Scientist: The binder covers a surface of strands and loops on an XAC2610-related protein from Neisseriaceae, where acidic side chains lie among aromatic and other nonpolar ones.

The target, possibly one domain of the protein, is: MKSFTLFALCLTAVSFANAKPARPFPYQVETIMGQDNDYAIKITHRPSGKVQIINDLAAFNAKELDLITLHDYNGDGYPDIAATDIGSYSLNGTNLYLYQPQTGQFAEANGIENMGQIEADGKGCIRVSYRINSRDYNEDRYCWEKDHWQTARKR

The starting minibinder is: MSEREEEDRERRIERLKIVLKYVTEQAKAVREGKVPLSDEEREMVLAKLNKWDAKIRKKLRKAEQ

Colleague: Two binder helices and their connecting loop meet that surface. All structures and changes in binding here are computed, not measured.

Scientist: Each step modifies the best design so far. What does K48->Y/K51->S do in the binder's second helix?

Colleague: It gives a predicted loss, so the starting design stays. Binder K48 lies against target F60 and G87, while K51 forms a salt bridge with target D38. Removing those lysines may cost these contacts, but the variant cannot be placed reliably.

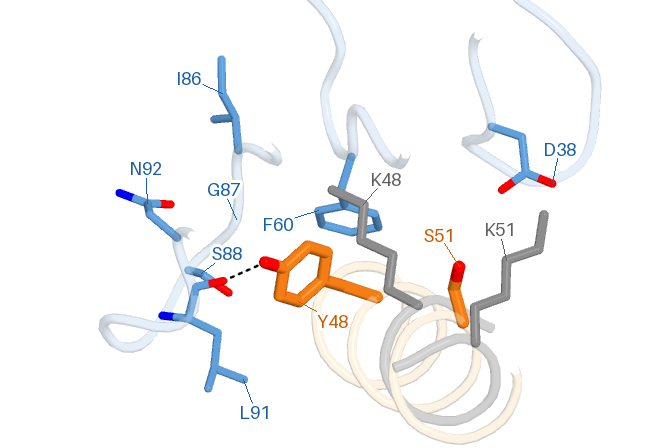
K48->Y/K51->S near target D38, F60 and G87, with old side chains gray, new ones orange and target residues blue. Only one of the repeated predictions is pictured each time, with dashes for its possible hydrogen bonds; some don't hold up in repeat predictions, and the text doesn't count them.

Scientist: And R11->H/V19->M/M44->F?

Colleague: Computed binding goes up, and all three carry forward. In the first helix, R11 only grazes target T151, whereas histidine hydrogen-bonds to target strand residues D140 and Y142. Binder M19 keeps valine's contacts with target M115 and Y130 and reaches N114 too. Binder F44, like methionine, meets target F60. The added contacts plausibly help, though no replacement is isolated.

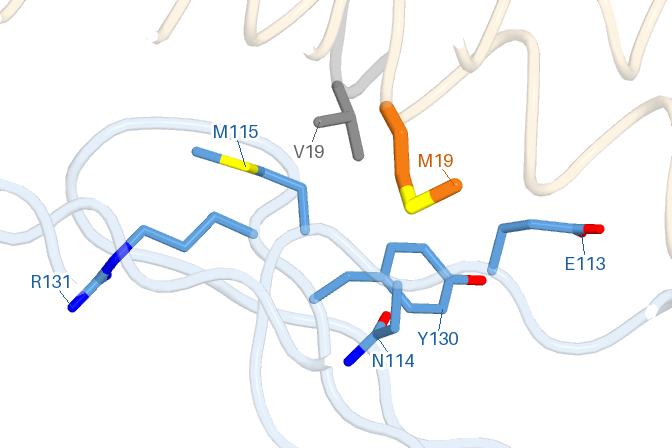
V19->M beside target N114, M115 and Y130.

Scientist: What about R4->F/R12->H/R15->N, all in the first helix?

Colleague: Predicted affinity is lower. Binder F4 loses arginine's hydrogen bond to the target T151 backbone. Binder H12 and N15 make new hydrogen bonds, but neutral asparagine cannot keep the salt bridge to target E113. Shedding positive charge may suit this acidic patch poorly.

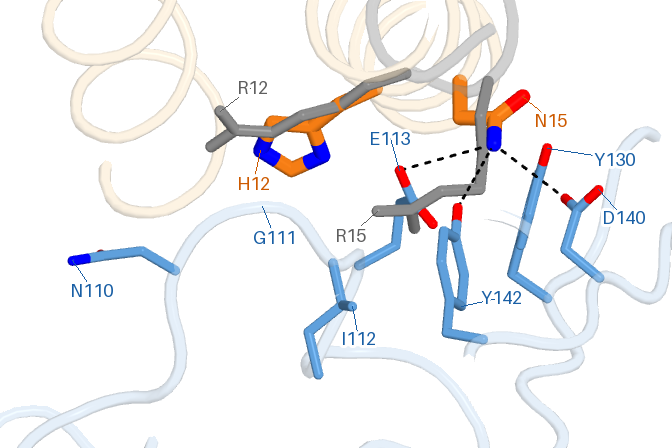
R12->H/R15->N near target E113, Y130, D140 and Y142.

Scientist: How does D8->M/A47->R fare?

Colleague: It is predicted to be advantageous, and both are kept. Binder M8 trades aspartate's hydrogen bonds to target T151 for packing across Y142, W149, Q150 and T151, an aromatic-rich patch that should suit a flexible nonpolar chain. In the second helix, R47 forms a salt bridge with target D38, where alanine has no lasting contact. Either or both could contribute.

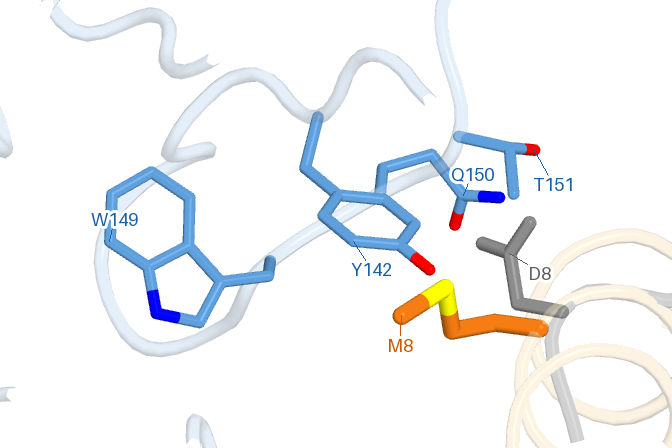
D8->M beside target Y142, W149, Q150 and T151.

Scientist: What follows from R12->A/R15->E/K55->R?

Colleague: A large predicted loss. Binder R12 and R15 both pair with target E113, and binder K55 with target E108. The variant has no dependable pose, but removing two positive charges and adding a negative one near target E113 could cause repulsion.

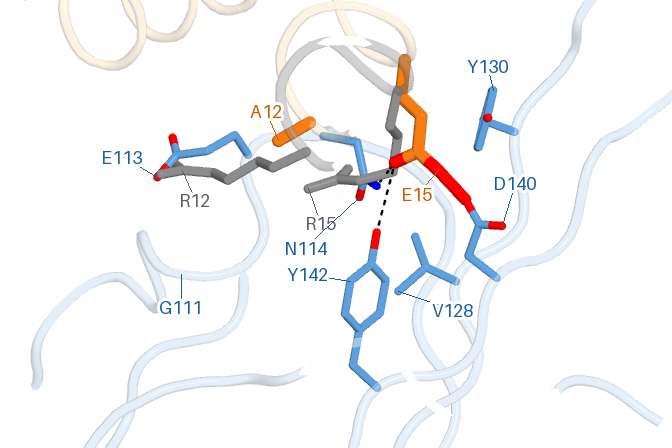
R12->A/R15->E near target E113, Y130 and D140.

Scientist: And R15->E/M19->H/E41->I?

Colleague: Computed binding goes down sharply. At stake are binder R15's salt bridge to target E113, binder M19's packing on target M115 and Y130, and binder E41's hydrogen bond to target S88. Charge reversal is again a suspect, though the new contacts are unknown.

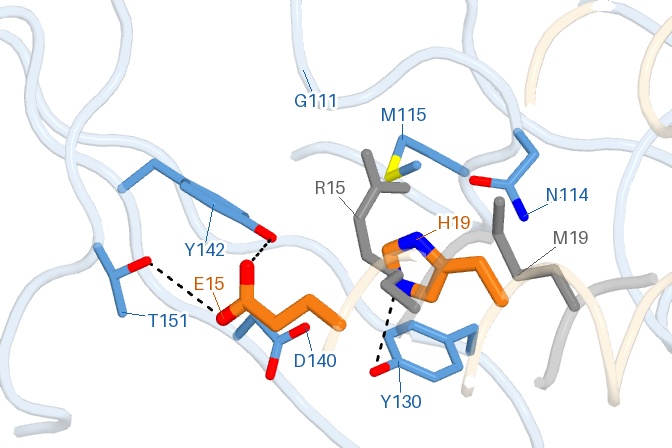
R15->E/M19->H near target M115, Y130 and D140.

Scientist: What happens with Y22->N/K58->E/K59->R?

Colleague: Predicted affinity is higher, making this the best design so far. Binder N22 exchanges tyrosine's packing on target L91, R131 and N133 for a hydrogen bond to the R131 backbone. Binder R59 retains the salt bridge to target E113 and adds a hydrogen bond to N114. Binder position 58 has no stable contact either way. The pose also moves, with binder R15 now bonding to the backbone of target I112 and M115, so credit is hard to assign.

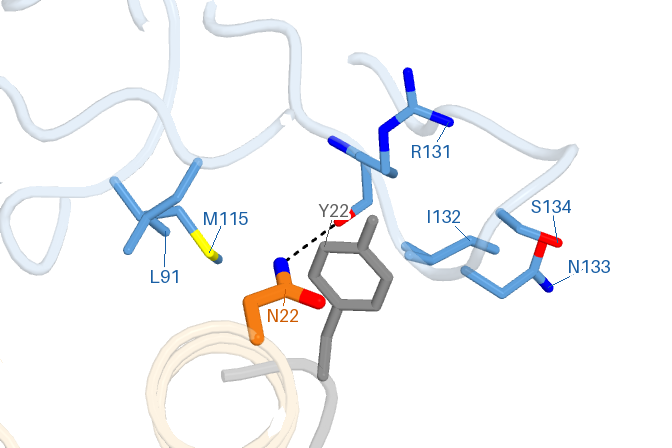
Y22->N beside target L91, R131 and N133.

Scientist: How about R4->K/L37->Y/K51->Y?

Colleague: This step is predicted to weaken binding. Binder K4 preserves arginine's contacts with target E145 and Q150, and Y37 in the binder's loop newly reaches target Y89. However, binder Y51 turns a salt bridge with target D56 into a hydrogen bond, and binder E41 loses its pairing with target K63. The lost charge pairs may outweigh the additions.

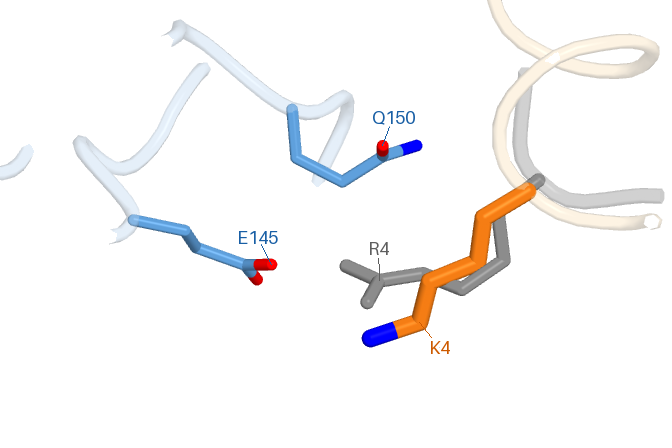
R4->K beside target E145 and Q150.

Scientist: And R15->W/I18->L/K21->R?

Colleague: Predicted affinity is much lower, with no trustworthy placement. Beforehand, binder R15 and I18 both rest on target M115 and Y130, and binder K21 bonds to the target I132 backbone. A rigid, bulky tryptophan probably cannot reproduce arginine's spread of hydrogen bonds.

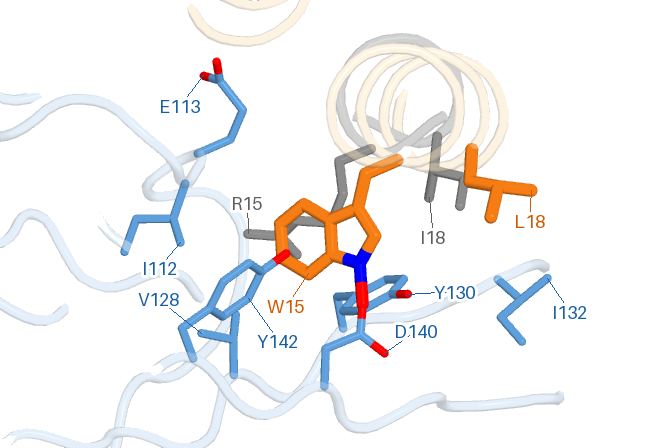
R15->W/I18->L near target Y130, I132 and Y142.

Scientist: What does H11->L/R15->K/Q26->D do?

Colleague: It is predicted to be very damaging. Leucine cannot make histidine's hydrogen bonds to target D140 and Y142. Binder K15 pairs with target D140 but drops the backbone bonds to I112 and M115. Binder D26 gains a salt bridge to target R131 in the shifted pose, apparently without compensating.

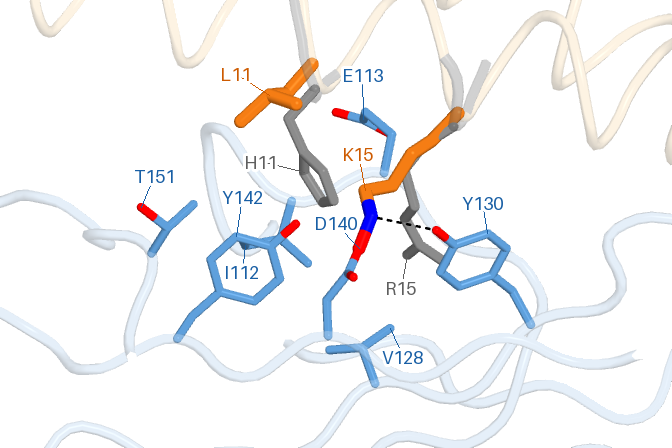
H11->L/R15->K near target Y130, D140 and Y142.

Scientist: And R15->K/K48->Q/D53->E?

Colleague: Computed binding falls steeply. The binder moves, and its K15 again lacks arginine's bonds to target I112 and M115, suggesting that charge alone is insufficient. Binder Q48 also gives up lysine's salt bridge to target D38 and backbone bond to L57. Binder position 53 stays out of steady contact.

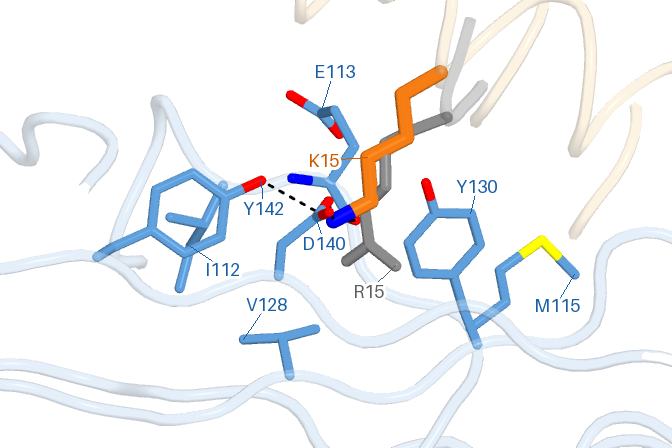
R15->K among target I112, E113, M115 and D140.

Scientist: What comes of H11->L/Q26->D/A29->L?

Colleague: The predicted loss is large. Binder L11 forfeits the bonds to target D140 and Y142, and the pose changes. Binder D26 engages target Y89, S90 and R131, where glutamine makes little contact, while binder L29 only brushes target Y89. With binder R15 still present, suspicion falls on losing histidine, though that is not isolated.

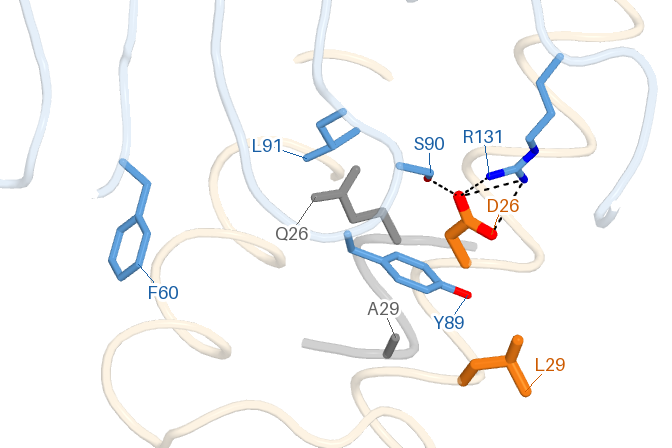
Q26->D/A29->L near target Y89, S90 and R131.

Scientist: How does H11->M/N22->A/W52->M turn out?

Colleague: It is predicted to weaken binding greatly. Binder positions 11 and 22 lose their hydrogen bonds and all steady contact. Binder W52 spans target L57, A58, F60 and N114 and bonds to the L57 backbone. In the altered pose, methionine meets only target I86 and N114, probably a poor substitute for that broad ring.

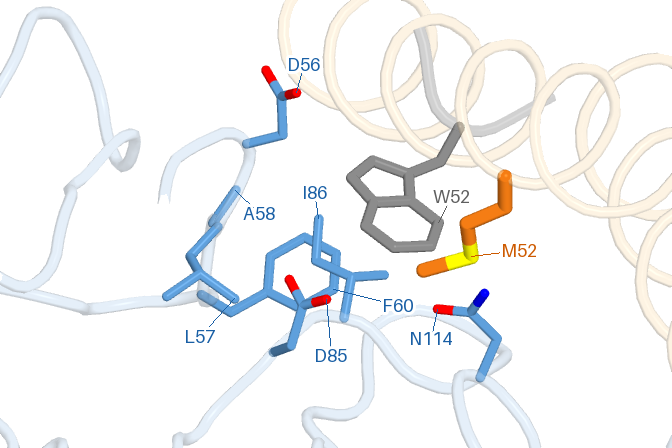
W52->M among target L57, F60, I86 and N114.

Scientist: And M8->E/R15->K/F44->M?

Colleague: Predicted affinity is far lower. Binder E8 barely reaches the patch methionine covers, and K15 again misses the backbone of target I112 and M115. As the binder repositions, its M44 meets target N37, A58 and F60 instead of phenylalanine's partners D38, Y39 and A62. Both helices may pay a price.

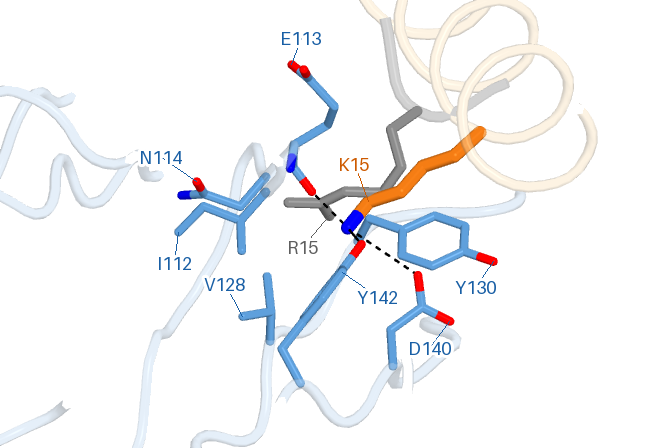
R15->K near target E113, Y130, D140 and Y142.

Scientist: What about R15->Q/M19->Q/K48->M?

Colleague: That brings a heavy predicted loss and a displaced pose. Binder Q15 keeps none of arginine's hydrogen bonds, and M48 touches target I86 instead of pairing with D38. Binder Q19 stays on target M115 and bonds to the G111 backbone, seemingly too little to offset losing two charged anchors.

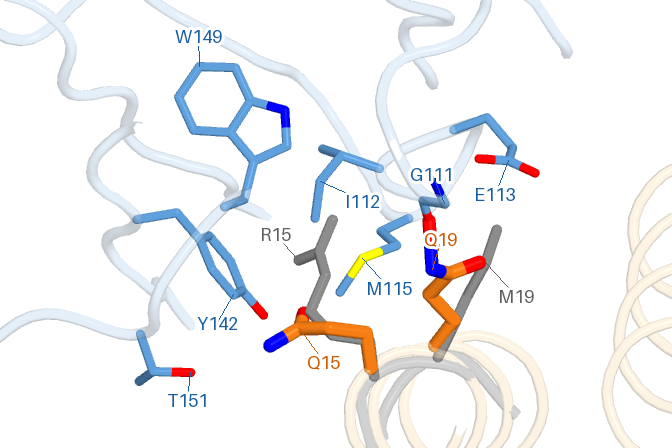
R15->Q/M19->Q near target G111, M115 and Y142, with the old binder laid onto the new pose.

Scientist: And E7->D/Q26->M/R59->W?

Colleague: Computed binding goes down. Binder positions 7 and 26 make little contact before or after. Binder W59 lies against target E113 and N114 and hydrogen-bonds to E108, but cannot keep arginine's salt bridge to E113. That, or the accompanying movement of the binder, may explain it.

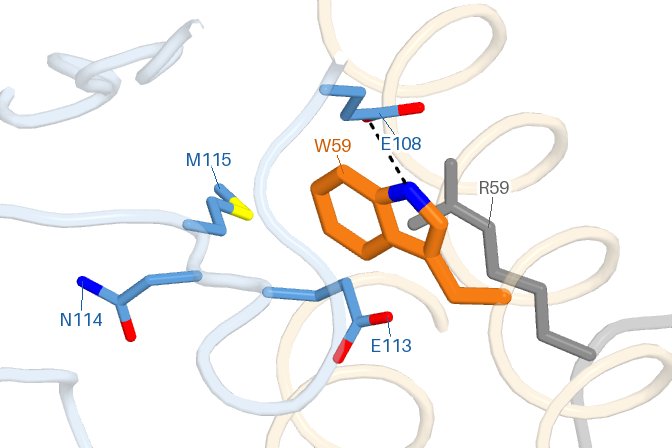
R59->W beside target E108, E113 and N114.

Scientist: What is the result of H11->K/Q26->D/V45->F?

Colleague: It is predicted to be damaging. Binder K11 pairs with target D140 but loses histidine's contacts with Y142. With the pose changed, binder D26 adds polar bonds to target S88, S90 and R131, and binder F45 meets target S88 and Y89 rather than valine's partner A62. These mixed changes do not clearly explain the outcome.

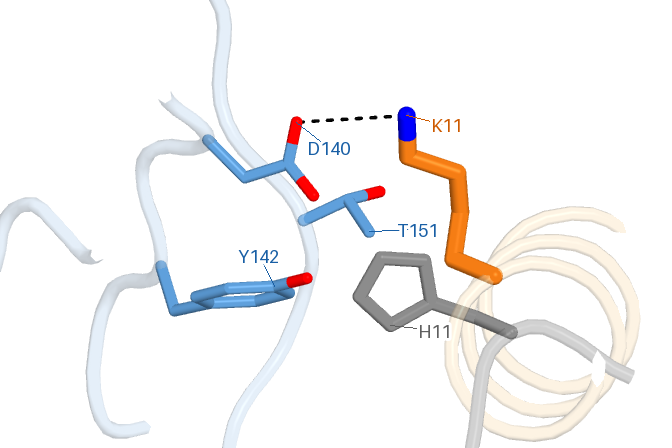
H11->K beside target D140, Y142 and T151.

Scientist: How about R12->K/R15->V?

Colleague: Predicted affinity is lower, and the binder shifts. Its K12 lacks arginine's salt bridge to target E113. Binder V15 still rests on target M115 and Y130, but its side chain cannot hydrogen-bond, so packing alone seems insufficient here.

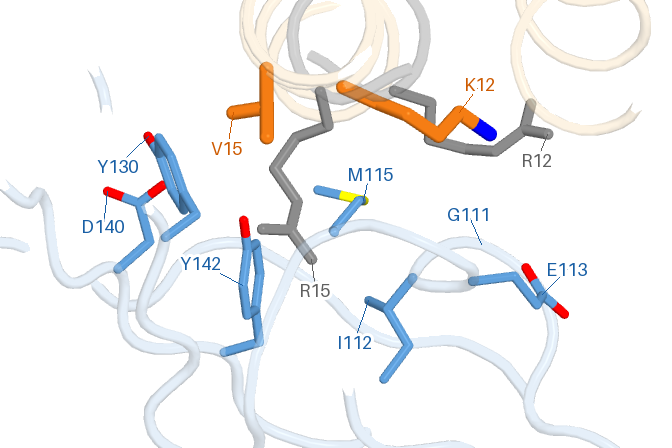
R12->K/R15->V near target E113, M115 and Y130.

Scientist: And M8->E/M19->G/R59->H?

Colleague: This step gives a predicted loss. Binder E8 hydrogen-bonds to target T151 but leaves G111 and Y142. Glycine removes the side chain that covers target N114 and M115, and binder H59 touches target I112 instead of bonding to E113 and N114. Lost packing and lost charge pairing could both matter.

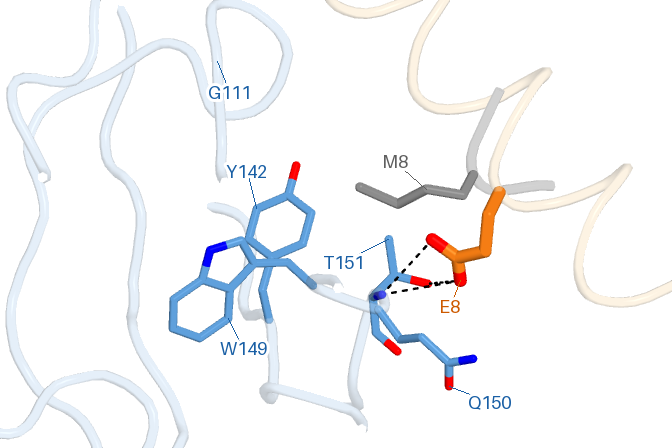
M8->E near target Y142, Q150 and T151.

Scientist: Which design is best overall?

Colleague: The one combining R11->H/V19->M/M44->F, D8->M/A47->R and Y22->N/K58->E/K59->R. Its predicted affinity is much higher than the starting design's, and its interface is modelled with confidence.

Its sequence is: MSEREEEMREHRIERLKIMLKNVTEQAKAVREGKVPLSDEEREFVLRKLNKWDAKIRERLRKAEQ

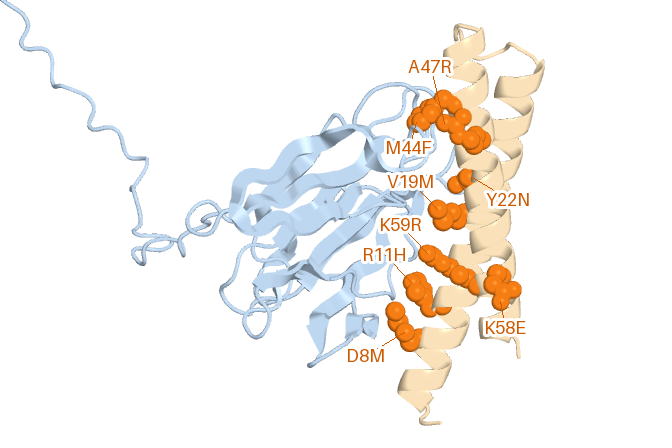
The whole final complex, with the target pale blue, the binder pale orange and side chains that differ from the start as orange spheres.

Scientist: What does this target want from a binder?

Colleague: Since the replacements come in groups, each preference is an inference. On the first helix, the predictions favor histidine at 11 to hydrogen-bond with target D140 and Y142, and arginine at 15 to combine packing with bonds to the target backbone. They also favor nonpolar packing nearby: binder M8 against target Y142 and T151, and binder I18 and M19 against target M115. Binder N22 adds a bond to the target R131 backbone.

On the second helix, they favor aromatic F44 and W52, over target Y39 and the L57 to F60 loop respectively. Positive side chains meet the target's acids: binder R12 and R59 at target E113, binder K48 at target D38, and binder K51 at target D56.

The predictions argue against neutralizing or reversing those charges, putting acid at binder position 8, or exchanging binder H11 or R15, even for lysine. Extra contacts around target Y89 do not rescue predicted binding when these anchors are lost.